The target was an mRNA interferase from unclassified Elusimicrobiota, with the sequence: MLNDKILRGDIWILDYGKPQDSPIIAKKRPVVVIQNNVANNCGSTVIVTSITSTSKLEQLPIGVKLEPGETGLHNVSFANLSQITTVDKKRLEKKIGSVPKSEMEGINKAIRISLGIEQHTL

The starting nanobody had the sequence: QVQLVESGGGLVQAGGSLRLSCAASGSISNIYLMGWYRQAPGKQRDFLAVIYKLVPPEYADSVKGRFTISRDNAKNTAYLQMNSLKVEDTAVYYCAATLEDDPDKDYWGQGTQVTVSS

Folding the sequences together gives this model.
């Protein structure tokens, strides 16, 4: 099997799992990998943030717009940096794309704001 | 809250086609996925197809190539086009949905009967 390395900025399908007594197939949602690549290469977990289609995030500093194309997303979407979570690497099913390099600084800034480490001004 | 209503079921001869519709109403502005399931008498509810807002649709192997799921986001409606129907496709067909901002709450329709005769 080709090695699908988990790299920072990649967009993966996260399998949230099947609730025990539910007939619904496991729910799947796209996420952005935001963990550094040293940690991505070791351990069993990865830090991600959710992707949503809600336009409410467009006007918020913790929301980062993502266009279809390199991202593999079907529609304009938003990375939600208020929903940073750690997940088991086994729940990452398939890489569908990456955040364009030009947009990663926006994600970095939104992370700093969400975590309270954004310096004002510059 | 969301309500789902299936339509388009009925009696069809083997080899025929049906198109099922699932119309969503209520607080529906952010439906994330819509899916189709079926349950034959005495069996568990089986997954058939799911269409997501952001990623490609998925199909059960048993219906791949015969069934196509689509959605019309403006109408909050999902469709299941069923071709080359077989007697074993006879079941009650259910629509399901989840919302983007409440992913743990599942909504189900009441079901529509599909009967395939030989």
């Amino acid at each position: 099997m080709l090695n699908d390395k988990i790299l920072r900025g990649d967009i993966w399908i996260l399998d949230y799992g099947k609730p025990q007594d539910s007939p619904i197939i496991a729910k799947k949602r796209p996420v952005v990998v935001i963990q550094n690549n040293v940690a991505n290469n070791c351990g069993s977990t990865v830090i991600v943030t959710s992707i949503t289609s809600t336009s409410k995030l467009e006007q918020l500093p913790i929301g980062v717009k993502l266009e279809p194309g390199e991202t593999g997303l079907h529609n304009v979407s938003f990375a939600n940096l208020s929903q940073i979570t750690t997940v088991d690497k086994k729940r990452l099913e398939k890489k569908i794309g990456s955040v364009p390099k030009s947009e990663m600084e926006g994600i970095n800034k939104a992370i700093r704001i969400s975590l309270g480490i954004e310096q004002h001004t510059l | 809250q969301v309500q789902l209503v299936e339509s388009g079921g009925g009696l069809v001869q083997a080899g025929g086609s049906l198109r099922l519709s699932c119309a969503a109403s209520g607080s529906i502005s952010n439906i994330y996925l819509m899916g189709w399931y079926r349950q034959a008498p005495g069996k568990q509810r089986d997954f058939l197809a799911v269409i997501y807002k952001l990623v490609p649709p998925e199909y059960a192997d048993s219906v791949k190539g015969r069934f196509t799921i689509s959605r019309d986001n403006a109408k909050n409606t999902a469709y299941l086009q069923m071709n080359s129907l077989k007697v074993e496709d006879t079941a009650v067909y259910y629509c399901a949905a989840t919302l983007e901002d409440d992913p743990d709450k599942d909504y189900w329709g009441q079901g529509t009967q599909v009967t395939v005769s030989s």

All structures and binding outcomes described here were predicted, and none rested on an experimental measurement.

The first variant, Y32->D + L33->I + L54->W (numbered sequentially along the binder), improved predicted binding and became the baseline. In CDR1, Y32 had hydrogen-bonded to the backbone of target K28 and lain against target R29, whereas D32 formed a salt bridge with that arginine. I33 packed against target K27, which leucine had only grazed. In CDR2, W54 kept the contact with target P30 and exchanged target I51 and T52 for R29 and L73. Charge pairing and a broader nonpolar surface may both have contributed.

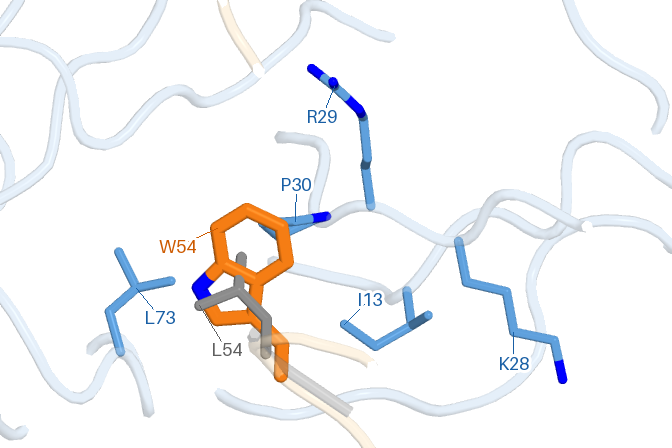
L54->W near target R29, P30 and L73, with the old binder laid onto the new pose (old side chain gray, new orange, target residues blue). In every panel, a dashed line is a polar contact in that particular model; the discussion ignores those that don't recur across predictions.

K53->H + T98->Y + E100->Q was disfavored by the calculation. Binder K53 had hydrogen-bonded to target S53, and binder E100 to target T52 and S53. No reliable pose emerged, so disruption of these bonds, or crowding by tyrosine near target K27, remained conjecture.

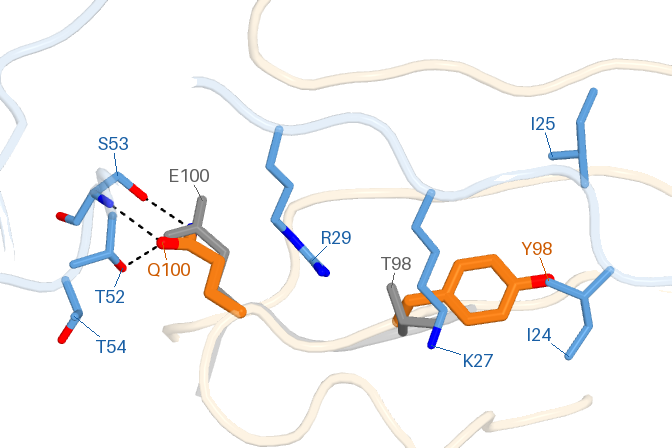
E100->Q + T98->Y beside target K27, R29, T52 and S53.

With N30->L + Y52->F + A96->R, predicted binding was essentially unchanged, and the baseline was kept. L30 traded a hydrogen bond to target S53 for packing, F52 preserved the contact with target K28, and R96 reached target I24 and the I25 backbone. Losses elsewhere, including the backbone bond from binder P103 to target K27, may have offset the gains.

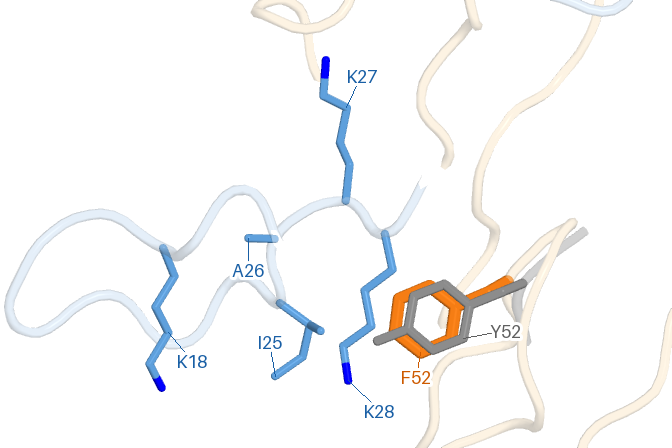
Y52->F beside target I25, A26 and K28.

Y52->R + L99->D + D104->Q was about as likely to bind as the baseline, by the model, and was not retained. R52 lay against target I25 and K28 and bonded to the backbone of target A26, but its positive charge near that lysine perhaps cancelled the benefit. Neither new CDR3 residue made a persistent contact.

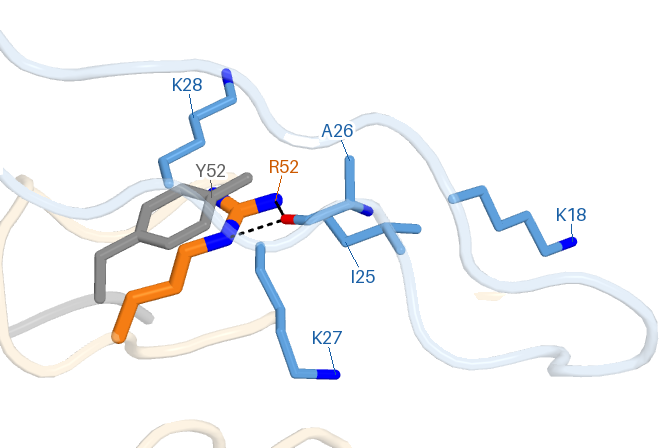
Y52->R with target I25, A26 and K28.

Y52->Q + W54->F reduced predicted binding. Q52 replaced ring packing against target K28 with a hydrogen bond to its backbone, while F54 still met target P30 and L73 but no longer R29. The smaller side chains probably buried less of the target surface.

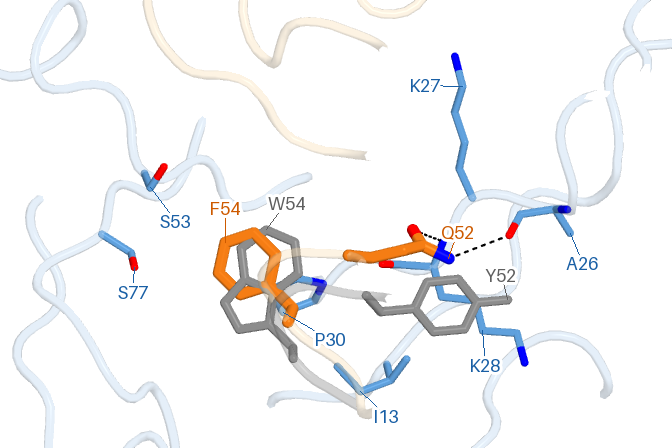
W54->F + Y52->Q near target I13, K28 and P30.

I33->T + Y52->K was strongly disfavored by the calculation, which could not place the binder with confidence. The original residues had rested on target K27 and K28. A polar threonine and another lysine plausibly made poor partners for these long, positively charged side chains, although arginine had been tolerated at binder position 52.

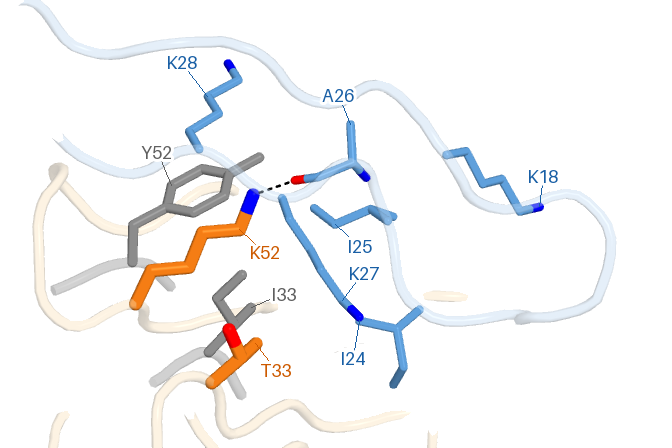
Y52->K + I33->T around target K27 and K28.

A96->Y + L99->D improved predicted binding and was carried forward. Alanine had made no stable contact, whereas Y96 reached the hydrophobic side chain of target I24, as did binder W108. D99 had no lasting partner, but its neighbor E100 gained a salt bridge to target R29. That bridge had also accompanied L99->D in an earlier, neutral variant, which suggested, without proving, that the tyrosine mattered more.

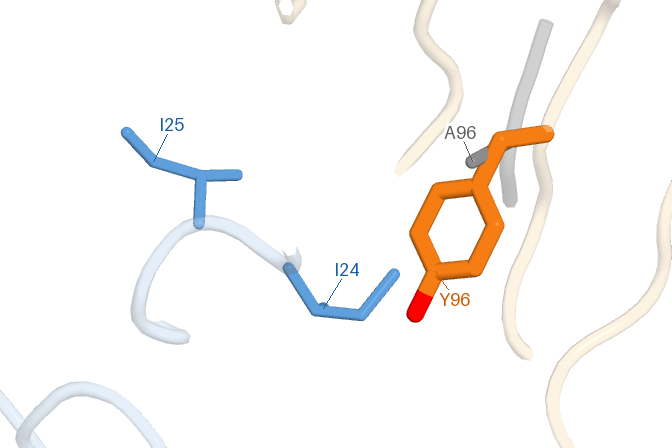
A96->Y next to target I24 and I25.

D32->Y + Y96->F + E100->Y was much less likely to bind, by the model. No dependable pose was obtained. The substitutions removed the carboxylates paired with target R29, including the one that also bonded to target T52 and S53, a likelier cause than the loss of a hydroxyl at binder position 96.

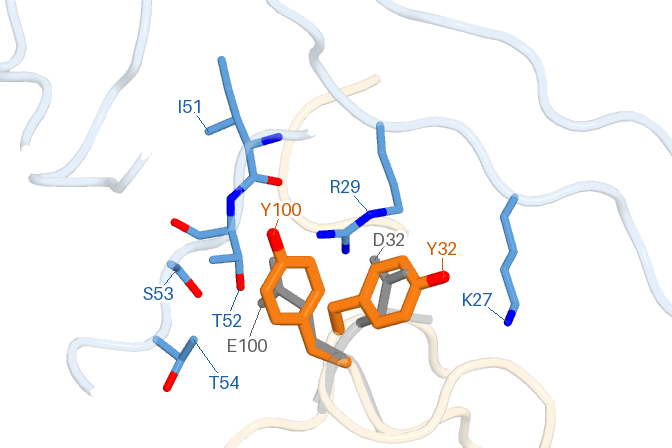
E100->Y + D32->Y near target R29, T52 and S53, with the variant laid onto the earlier design's pose.

For Y52->D + E58->D, predicted binding was reduced. Y52 had packed against target K28 and bonded to the backbone of target A26, but D52 scarcely reached the lysine. Shortening binder E58 also broke its salt bridge to target K28. Negative charge evidently did little here without sufficient reach.

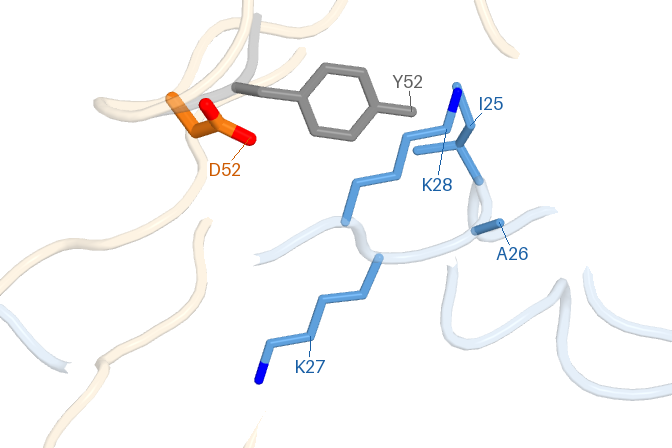
Y52->D beside target A26, K27 and K28.

N30->S + T98->A was favored by the calculation and became the baseline. The direct contacts did not explain this, since S30 gave up a hydrogen bond to target S53 and A98 only brushed target K27 and R29. Smaller residues may have let other parts of the binder settle: Y37 gained packing on target I24, Y52 on target K27, and the D99 backbone bonded to target R29, although E100 lost its salt bridge there.

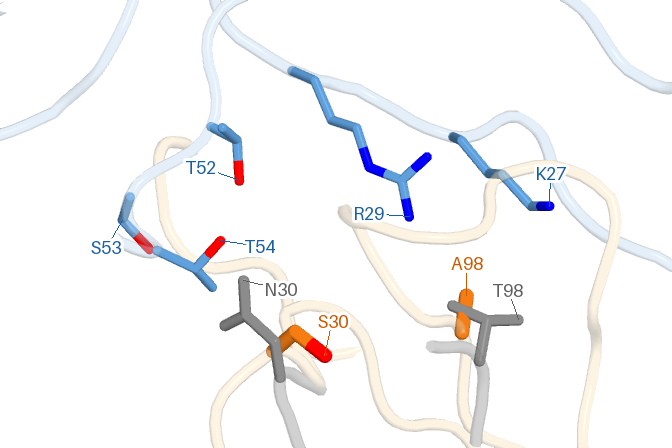
N30->S + T98->A among target K27, R29, S53 and T54.

Y52->L + D101->S greatly reduced predicted binding. Leucine lost the hydrogen bond to target A26 and most of the packing on target K27 and K28. Binder D101 had bonded to target T52 and T54 and paired with target K56, none of which the short, neutral serine reproduced. Either loss could have been responsible.

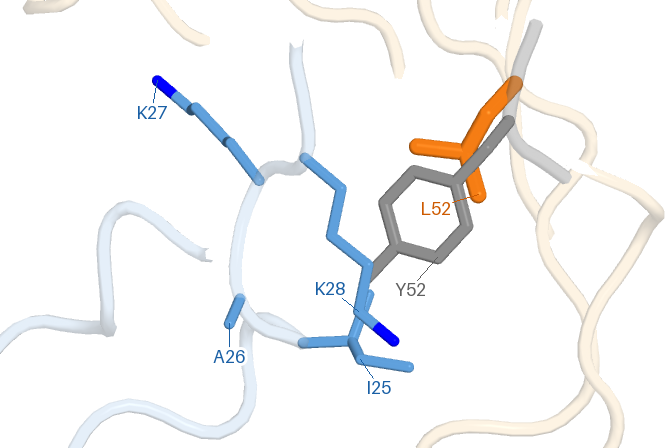
Y52->L alongside target A26, K27 and K28.

D32->Y + W54->F was heavily disfavored by the calculation. Y32 made only glancing contacts in place of the salt bridge to target R29. W54 had covered target I13, P30, L73 and H74, whereas the smaller ring met target P30 and S53, apparently leaving much of a largely nonpolar patch uncovered.

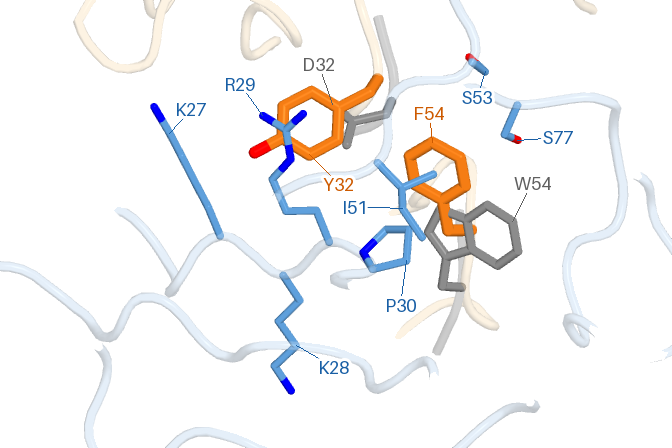
W54->F + D32->Y with target R29, P30 and S53.

I33->L + Y52->M made the design far less likely to bind, by the model. L33 only skimmed target K27, suggesting that the branching of isoleucine fitted better. M52 still packed against target K27 and K28 but lacked the hydrogen bond to target A26, and binder D101 lost its pairing with target K56.

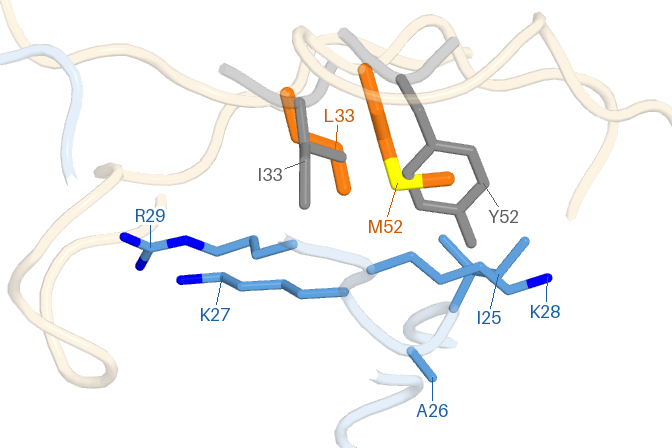
Y52->M + I33->L near target A26, K27 and K28.

After D32->G + D99->Q, predicted binding was sharply reduced. Both positions lost hold of target R29, one its salt bridge and the other its backbone hydrogen bond. Binder D101 also stopped bonding to target T52 and T54, so the disturbance appeared to spread along CDR3.

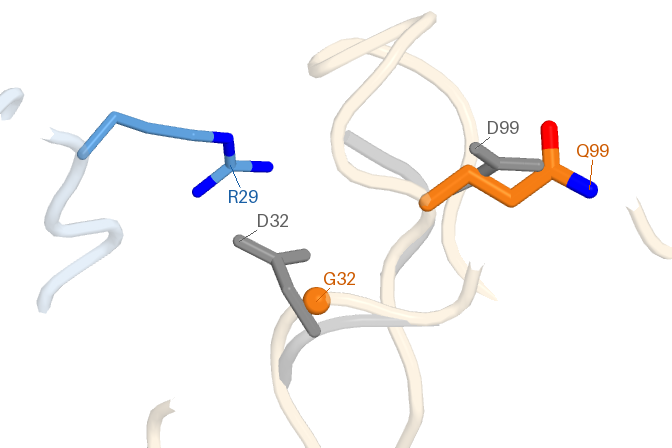
D99->Q + D32->G around target R29.

S29->M + D32->E + D106->Y was strongly disfavored by the calculation. M29 found no stable partner, and E32 kept the salt bridge to target R29. D106 had paired with target K27 and packed against target I24, but Y106 instead engaged target D21, S22 and P23. The pose shifted and binder Y37 lost its contacts with target I24 and I25, possibly because the aspartate had helped position the binder.

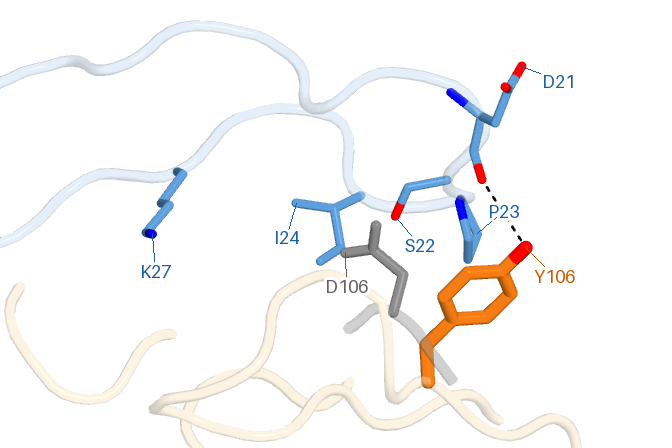
D106->Y beside target D21, S22, P23, I24 and K27.

Y52->I + D106->V greatly reduced predicted binding and left the pose uncertain. These aliphatic side chains could supply neither the hydrogen bond to target A26 nor the salt bridge to target K27, which offered a plausible explanation.

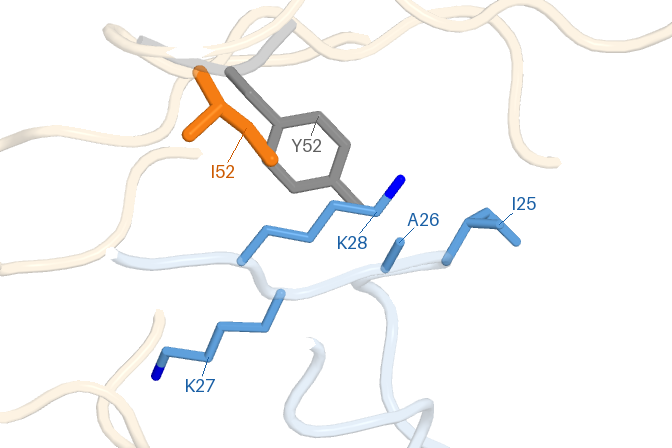
Y52->I near target I25, A26, K27 and K28.

D99->F + D101->E + P103->A was less likely to bind, by the model. F99 lost the backbone bond to target R29, while A103 preserved the one to target K27. E101 still touched target T54 but lost the aspartate's hydrogen bonds and its salt bridge to target K56, suggesting that length mattered as well as charge.

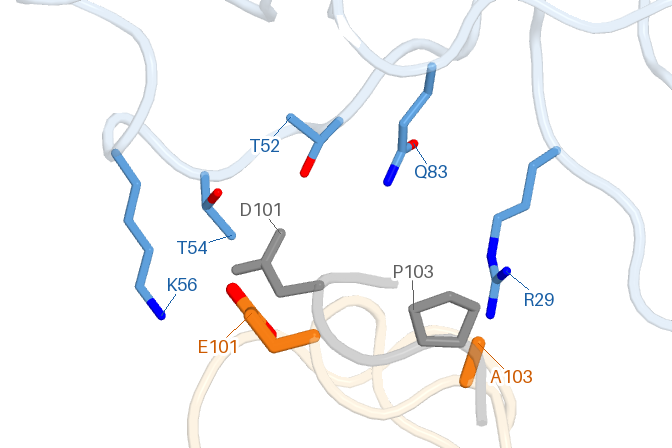
D101->E + P103->A with target T52, T54 and K56.

With D32->Y + A98->T, predicted binding was markedly reduced. The restored T98 packed against target K27 and hydrogen-bonded to it, but Y32 merely lay against target R29, and the backbone bond from binder D99 to that arginine disappeared. The new contacts seemingly could not replace the charge pair.

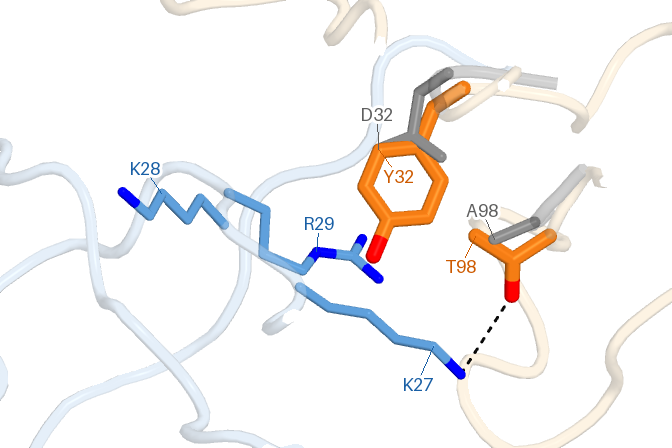
D32->Y + A98->T beside target K27, K28 and R29.

D32->K + E100->S was severely disfavored by the calculation, and no credible pose was found. Lysine put a positive charge where an acid had faced target R29, and serine was probably too short to maintain the contacts of binder E100 with target T52, S53 and T54.

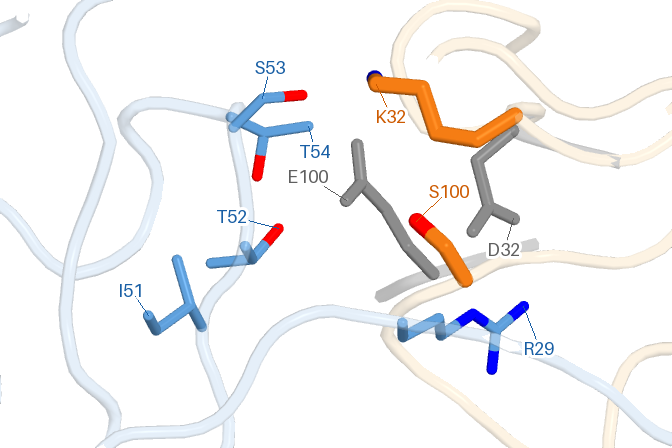
E100->S + D32->K near target R29, T52, S53 and T54, with the variant laid onto the earlier design's pose.

The best design overall therefore carried N30->S + Y32->D + L33->I + L54->W + A96->Y + T98->A + L99->D. Its predicted binding was greatly improved over the start, and its interface was modelled with moderate confidence. Its sequence was: QVQLVESGGGLVQAGGSLRLSCAASGSISSIDIMGWYRQAPGKQRDFLAVIYKWVPPEYADSVKGRFTISRDNAKNTAYLQMNSLKVEDTAVYYCYAADEDDPDKDYWGQGTQVTVSS

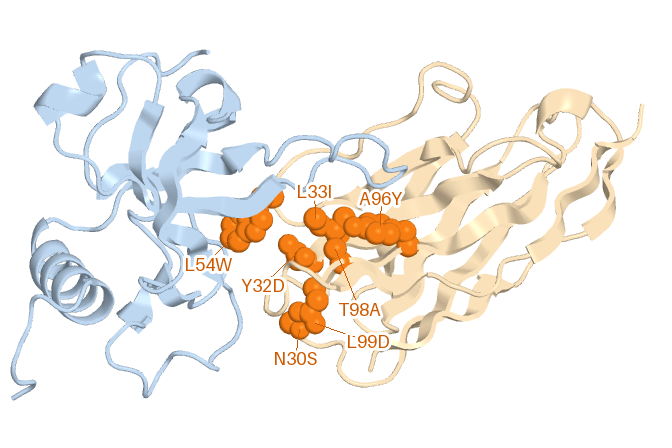
The final complex, with the target pale blue, the binder pale orange and side chains differing from the start as orange spheres.

Although no substitution was tested alone, the predictions favored a binder that met this target's basic residues with acids of suitable length: D32 for target R29, E58 for target K28, D101 for target K56 and D106 for target K27, with binder E100 hydrogen-bonding to target S53. They also favored I33 against target K27, a broad W54 ring over target P30 and L73, aromatic Y37, Y96 and W108 around target I24, and small residues at binder positions 30 and 98. At binder position 52, tyrosine combined packing on the target lysines with a bond to the target backbone, and only phenylalanine and arginine replaced it in variants without a predicted loss. The calculation disfavored variants that removed or resized the contacting acids, shrank W54, or put an aliphatic residue in place of Y52.